Designing a minibinder for an Actinomadura sigma factor

The target is an RNA polymerase sigma-70 factor (ECF subfamily) from Actinomadura.

Target sequence: MGTQDDDSARFTRLYAQWYGHVLAYARRRVQEHTARDVTAETFLVAWRRMEEVPDDPLPWLYGVARRVLANETRRAARADRLAGKVARQPVQHGPDTADRVTGGIDDVLTALPEADRELLRLLAWEDLSTAQAAKVLGCRPATLAVRLHRARRRLRALLDQRAGSRPSTFPESSKVS

Starting binder: MARVRLEARLEANRWLVFKIEEGGREFVFRLRLPRGNPRRLRREFRRFMDRDLVSQFSPEVLDAVRRDFRIYLPLAQ

Backbone model:
């Protein structure tokens, strides 16, 4: 029987085509070492469950990666409690106040609840359709539509708030040598 | 070096507006925010970046503009 050789070829193609996407997904959510571990575990699950991998495999792969991330987060939190670690104040950087670009909105998603942030990331960075995002999140399309409506409203409110709270003048521009 | 100030906002729930101020110059760009067509929005943004911004601004500014643009993609779904 040549089924192992066929599965190996299918897996090799799956890995080659989607490894970068899964790694990028993980890197946007956790630090580099953990992102590599999540990606490796995701493809180990895919290998064990090749018969379950759909013809459009990316939402399925992201779904696995999402569950692996959730497990890793719980394991890390448990290890911290068992080690008796206490939250520390952030280390202050020697401040470099010469930040050349100021303003912007790229951090606005951090102000959202995690579920809203994840949904918006799937659409914006993973470039998924709403149908694909529903598959990743394991919810019905109607449920995703309601959640997306609310997430968009919250995002709009945050964007309006930031636009109204910053002055439009550039006082440092008059100090360019 | 000139400092750069980047502003991005949504006008009238339809227009993505970027303002970039550097060295006394102001550049303002408007993209229509299409409903249900994020691929068109990405394509128009790439053309804007390539045509108007790449020759004028440093990679740091370009990256900041790209990060802000992505925030608006879910609004085009």
């Amino acid at each position: 029987m040549g089924t192992q050789d066929d599965d190996s070829a299918r897996f090799t193609r799956l890995y080659a085509q989607w490894y970068g996407h899964v790694l990028a997904y993980a890197r946007r959510r956790v630090q580099e070492h953990t992102a590599r571990d999540v990606t490796a575990e995701t493809f180990l699950v895919a290998w064990r469950r090749m018969e379950e991998v759909p013809d459009d495999p990316l939402p399925w792969l992201y779904g696995v990666a999402r569950r692996v991330l959730a497990n890793e987060t719980r394991r890390a939190a448990r290890a911290d409690r068992l080690a008796g670690k206490v939250a520390r104040q952030p280390v202050q950087h020697g401040p470099d106040t010469a930040d050349r670009v100021t303003g912007g909105i790229d951090d606005v998603l951090t102000a959202l609840p995690e579920a809203d942030r994840e949904l918006l990331r799937l659409l914006a960075w993973e470039d998924l359709s709403t149908a694909q995002a529903a598959k990743v999140l394991g919810c019905r399309p109607a449920t995703l539509a309601v959640r997306l409506h609310r997430a968009r409203r919250r995002l709009r409110a945050l964007l309006d708030q930031r636009a109204g709270s910053r002055p439009s003048t550039f006082p440092e521009s008059s100090k360019v040598s | 070096m000139a400092r750069v100030r980047l502003e991005a906002r949504l006008e009238a729930n339809r227009w993505l507006v970027f303002k970039i101020e550097e060295g006394g110059r102001e550049f303002v760009f408007r993209l229509r925010l299409p409903r249900g067509n994020p691929r068109r929005l990405r394509r128009e943004f790439r053309r804007f970046m390539d045509r108007d911004l790449v020759s004028q601004f440093s990679p740091e500014v370009l990256d900041a503009v790209r990060r802000d643009f992505r925030i608006y993609l879910p609004l085009a779904q």

All structures and binding effects here are computed, not measured in a laboratory.

1. Q: With the starting binder as the reference, what does Glu7→Trp + Leu75→Ser do? A: The modelled interaction gets much weaker, and no reliable pose emerges. Leu75, in the binder's second helix, lies against target Arg152, Leu155 and Arg156, while Glu7, in its first strand, only grazes target Phe170. Small, polar serine probably cannot supply leucine's nonpolar surface, though the tryptophan may also contribute.

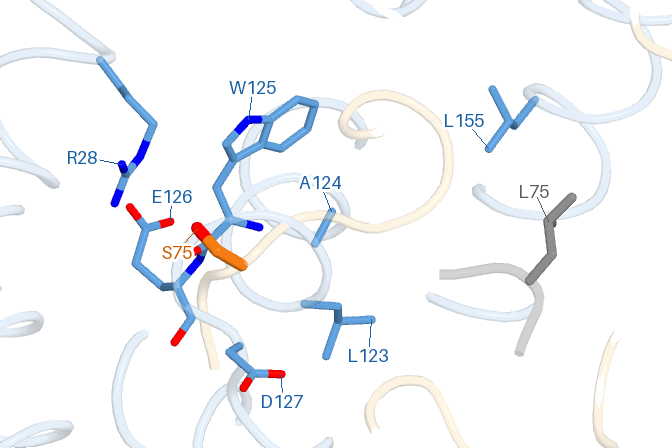
Leu75→Ser is overlaid on the reference pose near target Leu123, Ala124, Trp125 and Leu155, with the old side chain gray, the new one orange and target residues blue. Throughout, dashed lines are the polar contacts of just the one model drawn; the discussion ignores those that don't recur across predictions.

2. Q: How does Arg42→His + Arg70→Tyr fare? A: It leaves the modelled interaction much weaker, with no dependable pose. Both binder arginines, one in each helix, hydrogen-bond to the backbone of target Ala124. Arg42 also forms a salt bridge with target Asp127, which shorter, mostly neutral histidine would struggle to keep, and Arg70 rests on target Trp125. Either replacement could be responsible.

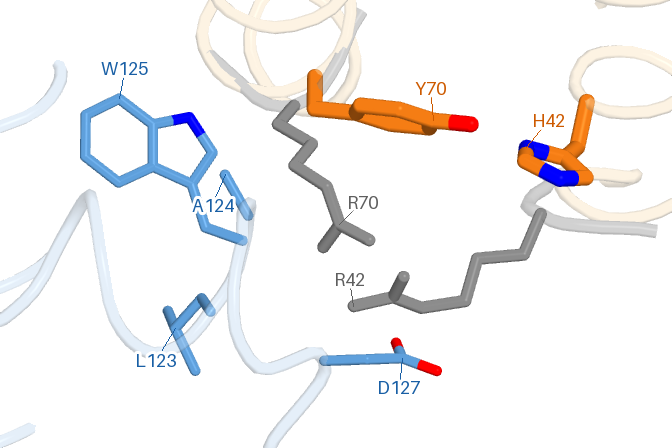
Arg42→His + Arg70→Tyr is shown with target Leu123, Ala124, Trp125 and Asp127.

3. Q: What about Arg70→Tyr + Leu75→Val? A: Again the modelled interaction is much weaker. In a shifted pose, Tyr70 touches target Ala124 but lacks arginine's hydrogen bond and Trp125 contact. The shorter Val75 keeps target Leu155 and Arg156, and trades Arg152 for Leu159. Nonpolar character alone may not suffice at 75, but the tyrosine confounds that inference.

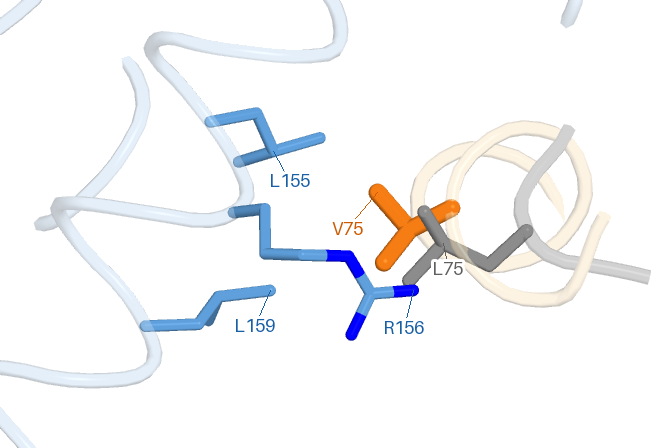
Leu75→Val is shown with target Leu155, Arg156 and Leu159, the old binder overlaid on the new pose.

4. Q: What follows from Ser58→Asp + Leu75→Asp? A: The modelled interaction weakens greatly, leaving no trustworthy pose. Binder loop residue Ser58 hydrogen-bonds to target Arg100, so aspartate might seem suitable at both sites. However, Leu75 packs against a leucine as well as arginines, and burying a charge there is probably costly.

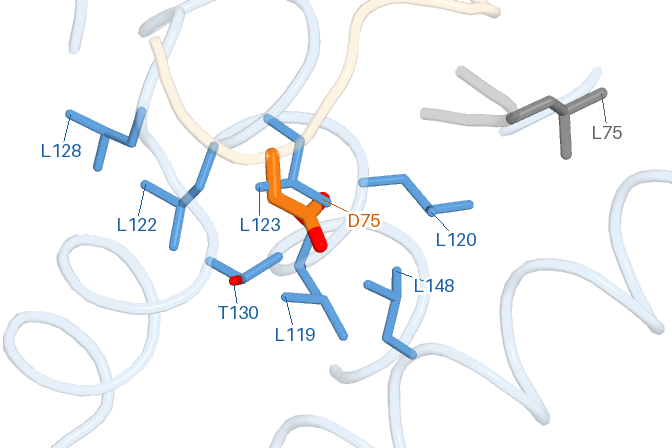
Leu75→Asp is overlaid on the reference pose near target Leu119, Leu120, Leu123 and Leu148.

5. Q: What does Ala8→Tyr + Glu21→Asp change? A: The modelled interaction stays about the same. The pose shifts, and binder strand position 8 meets target Gly104 instead of Ile105. Position 21, in the second strand, has no lasting target contact with either acid. Neither replacement is kept.

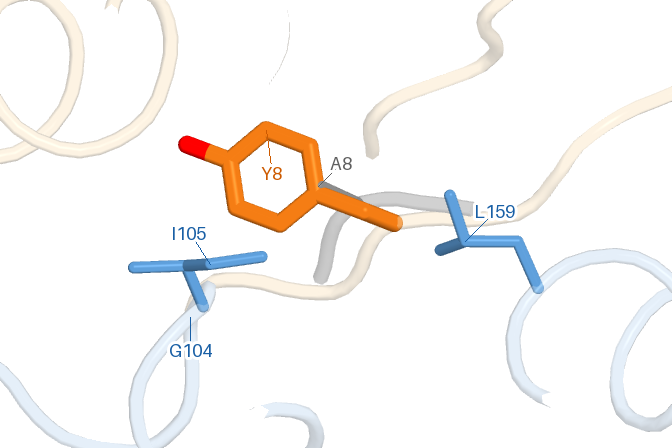
Ala8→Tyr is shown with target Gly104, Ile105 and Leu159, the old binder overlaid on the new pose.

6. Q: How does Glu60→Tyr + Leu75→Tyr compare? A: A much weaker modelled interaction results, without a reliable pose. Glu60, in the binder's second helix, only brushes target Arg100 and Val101. Tyrosine may be too bulky for Leu75's site. Smaller, charged and larger side chains have now all fared poorly there, although always beside another replacement.

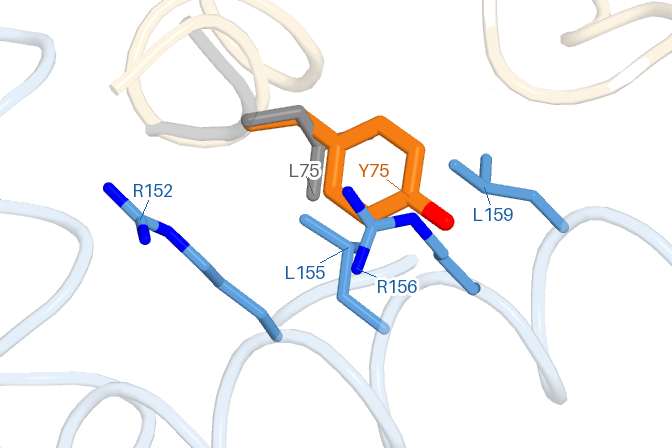
Leu75→Tyr is overlaid on the reference pose near target Arg152, Leu155, Arg156 and Leu159.

7. Q: What happens with Pro74→Val? A: The modelled interaction gets stronger. Valine, in the binder's second helix, keeps proline's contacts with target Leu120 and Ala124 and its backbone hydrogen bond to Arg152, and adds Leu123. The pose shifts, bringing binder Arg9 and Leu10 against target Ala163 and Leu159. The branched side chain probably fills this nonpolar patch better, and removing proline may relax the helix. This becomes the reference.

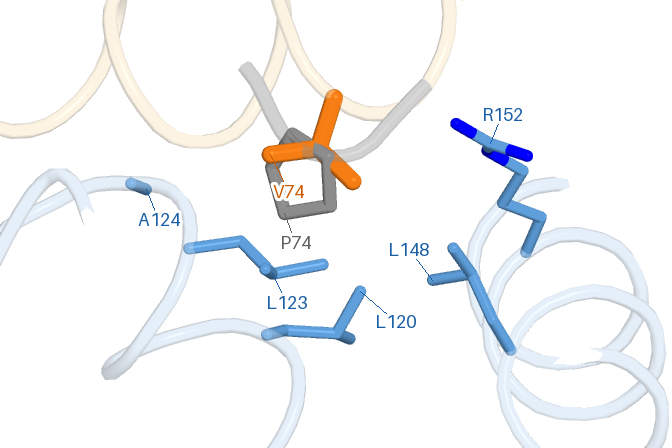
Pro74→Val is shown with target Leu120, Leu123, Ala124, Leu148 and Arg152.

8. Q: What is the effect of Glu7→Pro + Tyr72→Thr? A: The modelled interaction becomes much weaker. In the reference, binder Glu7 leans on target Phe170, and helix residue Tyr72 covers target Ile105 and Leu159. Neither new residue holds a contact, and the pose moves. Threonine is probably too short, while proline, lacking a backbone NH, may distort the strand.

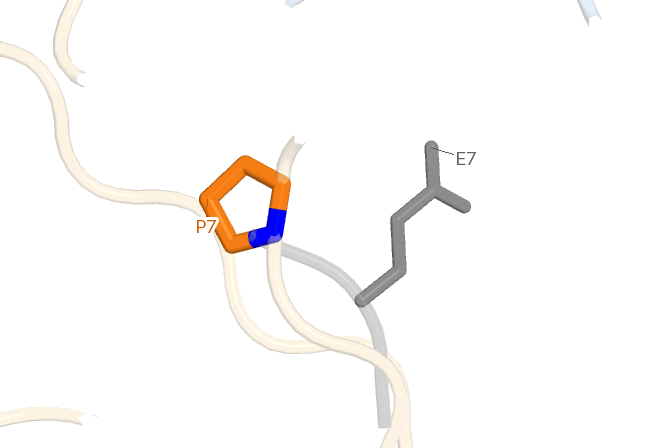
Glu7→Pro is shown with the old binder overlaid on the new pose and no target residue near enough to draw.

9. Q: Where does Leu6→Arg + Lys19→Ile lead? A: To a weaker modelled interaction. Binder Arg6 preserves the backbone pairing with target Thr102 and Gly104, but lies against Gly103 and Gly104 instead of Val101. In the binder's second strand, Ile19 scarcely reaches target Phe170, on which lysine rested. Either loss of packing could matter.

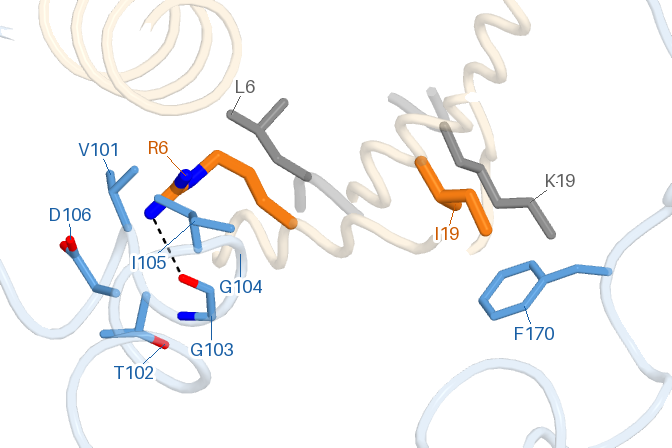
Leu6→Arg + Lys19→Ile is shown with target Val101 through Asp106 and Phe170.

10. Q: What does Asn13→Asp do? A: The modelled interaction is essentially unchanged. This binder loop residue goes from grazing target Arg156 to forming a salt bridge with it. Meanwhile, binder Val4 leaves target Val101, and binder Leu6 loses a backbone bond to target Gly104, perhaps cancelling the gain. The reference stands.

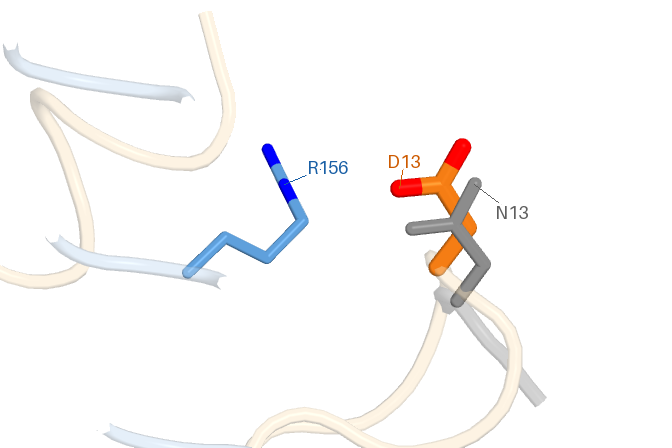
Asn13→Asp is shown with target Arg156, the old binder overlaid on the new pose.

11. Q: And Ala2→Ile? A: The modelled interaction holds about level, although the pose shifts. Near the binder's N-terminus, alanine skims target Arg100, and isoleucine merely skims Asp99 too. The extra nonpolar bulk apparently finds nothing to fill, and it is not kept.

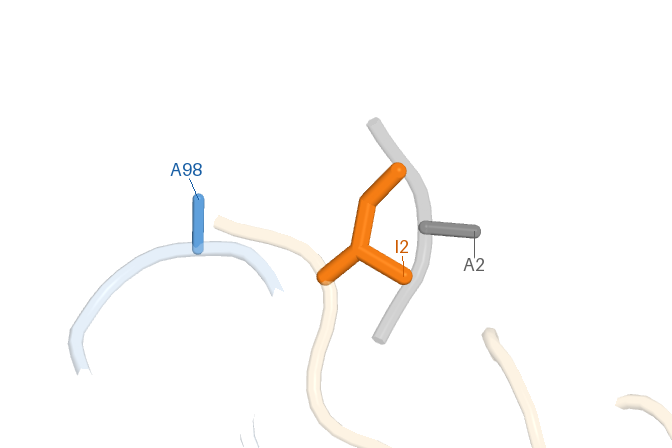
Ala2→Ile is shown with target Ala98.

12. Q: How does Arg5→His + Asp68→Ile turn out? A: The modelled interaction gets weaker. In the binder's second helix, Ile68 still touches target Ile105 but cannot reproduce aspartate's hydrogen bond to that residue's backbone. Binder strand position 5 goes from grazing target Thr102 to no stable contact. The pose shifts and backbone pairing with target Arg100 and Thr102 is lost, perhaps because Asp68 helped hold that stretch in place.

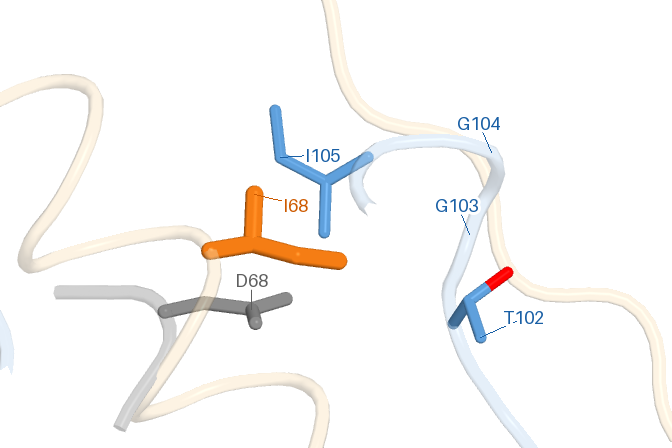
Asp68→Ile is shown with target Thr102, Gly103, Gly104 and Ile105.

13. Q: What about Arg5→His + Arg70→Ala? A: This time the modelled interaction gets stronger. Binder His5 hydrogen-bonds to target Thr102. Binder Ala70 keeps target Ala124 and gives up Trp125, while binder Arg42 regains its salt bridge with target Asp127. Neither replacement can be credited alone, but arginine is evidently dispensable at 70, and suspicion in round 12 now leans toward Ile68. Both carry into the new reference.

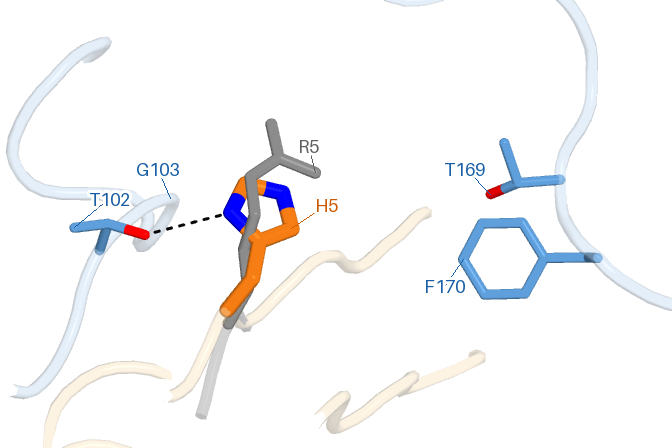
Arg5→His is shown with target Thr102, Gly103, Thr169 and Phe170.

14. Q: What comes of Val28→Asp + Glu60→Gln? A: The modelled interaction weakens. Val28, in the binder's third strand, sits on target Pro171, whereas aspartate only brushes Ser173. Binder Gln60 gains contact with target Arg100, but the pose shifts and binder Glu7, Arg9 and Val17 leave target Phe170. A charge probably suits this nonpolar part of the target's tail poorly.

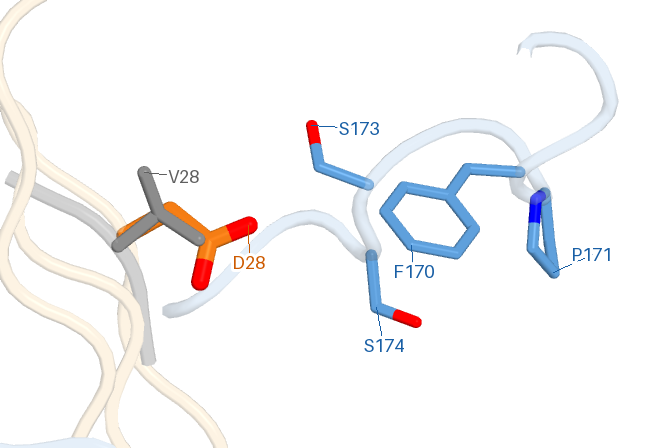
Val28→Asp is shown with target Phe170, Pro171, Ser173 and Ser174.

15. Q: How does Leu6→Arg + Leu10→Asn perform? A: The modelled interaction is much weaker. Binder Arg6 keeps target Val101 and forms a salt bridge with Asp106, but its backbone bond moves from Thr102 to Gly104. Binder Arg67 loses its own bridge to Asp106, and Asn10 loses leucine's faint touch on target Arg156. Both Arg6 variants rearrange this strand's contacts, though neither isolates the cause.

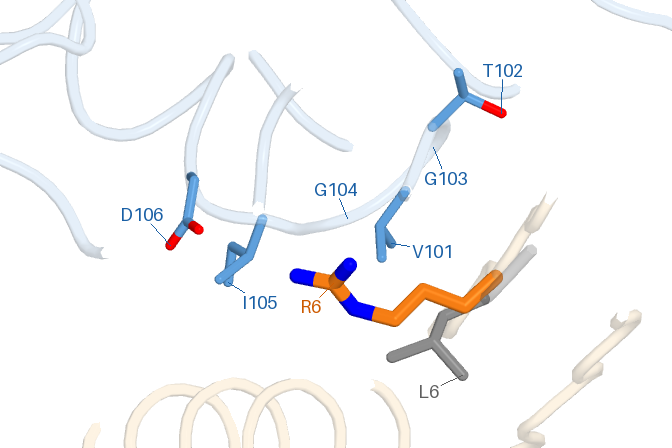
Leu6→Arg is shown with target Val101 through Asp106.

16. Q: What does Arg3→Glu + Glu11→Arg bring? A: A stronger modelled interaction. In the binder's first strand, Arg11 hydrogen-bonds to the backbone of target Pro171, where glutamate had no steady partner. Binder Glu3, like the arginine before it, only grazes target Arg100 and Thr102. The new bond is a plausible cause, but the charge reversal near Arg100 could also help. The reference takes both replacements.

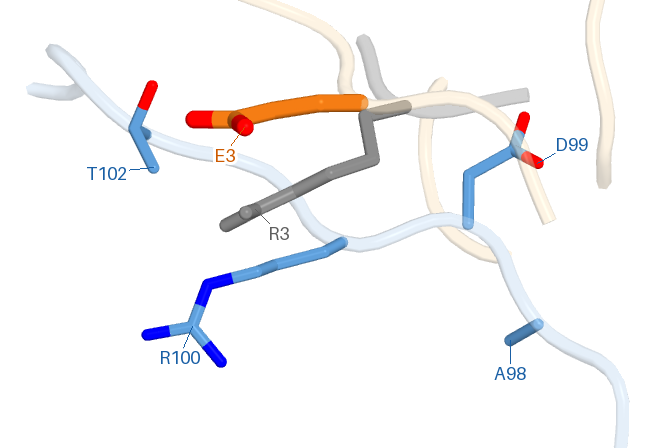
Arg3→Glu is shown with target Ala98, Asp99, Arg100 and Thr102.

17. Q: What does Lys19→Val do alone? A: It makes the modelled interaction much weaker. Binder Lys19 lies along target Phe170 and Pro171, while valine holds neither, and binder Arg11 loses its bond to Pro171. Together with isoleucine in round 9, this suggests that the site needs lysine's reach, which short, branched side chains lack.

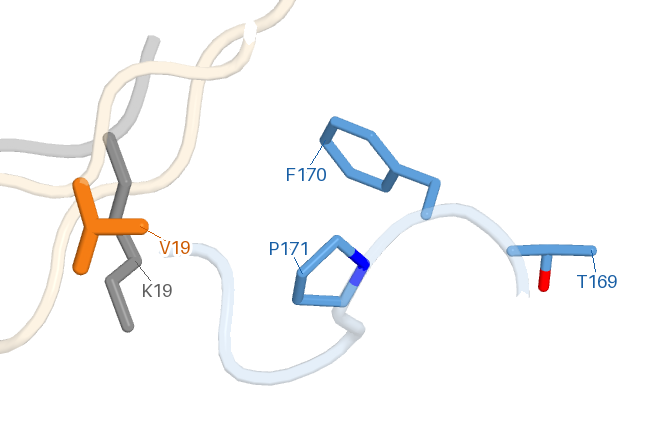
Lys19→Val is shown with target Thr169, Phe170 and Pro171.

18. Q: What is the result of Glu60→Pro + Gln77→Met? A: The modelled interaction gets much weaker. Binder Pro60 brushes target Val101, where glutamate had no stable contact, and the binder's terminal residue grazes target Arg152 either way. These contacts do not explain the drop. Proline may disturb the second helix; elsewhere, binder Arg11 and Arg39 lose their bonds to target Pro171 and Asp127.

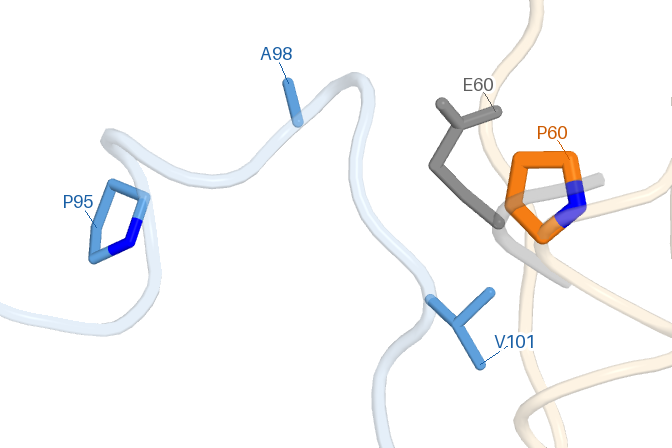
Glu60→Pro is shown with target Pro95, Ala98 and Val101.

The best design is the reference from round 16, carrying Arg3→Glu + Arg5→His + Glu11→Arg + Arg70→Ala + Pro74→Val. Its modelled interaction is much stronger than the starting binder's, and its interface is predicted with confidence.

Final binder: MAEVHLEARLRANRWLVFKIEEGGREFVFRLRLPRGNPRRLRREFRRFMDRDLVSQFSPEVLDAVRRDFAIYLVLAQ

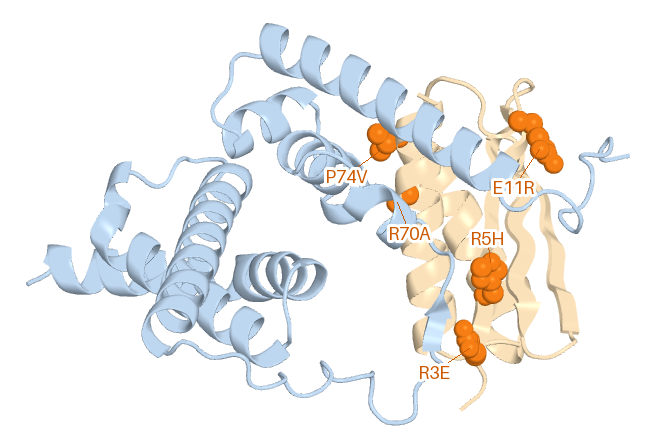
The final complex shows the target in pale blue and the binder in pale orange, with side chains that differ from the start as orange spheres.

The predictions favor a binder whose second helix presents nonpolar side chains to the target's helices: Ile71 and Tyr72 at target Ile105, Val74 at Leu123 and Ala124, and Leu75 at Arg152, Leu155 and Arg156. Alanine suffices at binder position 70. They also favor backbone pairing of binder Val4 and Leu6 with target Arg100 and Thr102, and hydrogen bonds from binder His5 and Asp68 to target Thr102 and Ile105. Binder Arg39, Arg42 and Arg67 supply positive charge for target Asp127 and Asp106. At target Phe170 and Pro171, the predictions favor a long Lys19, a nonpolar Val28 and a hydrogen-bonding Arg11 on the binder.

The clearest thing to avoid is shortening binder Lys19. Paired replacements also argue, less directly, against replacing Leu75, Tyr72 or Asp68, and against arginine at 6, aspartate at 28, tyrosine at 70 and proline at 7 or 60.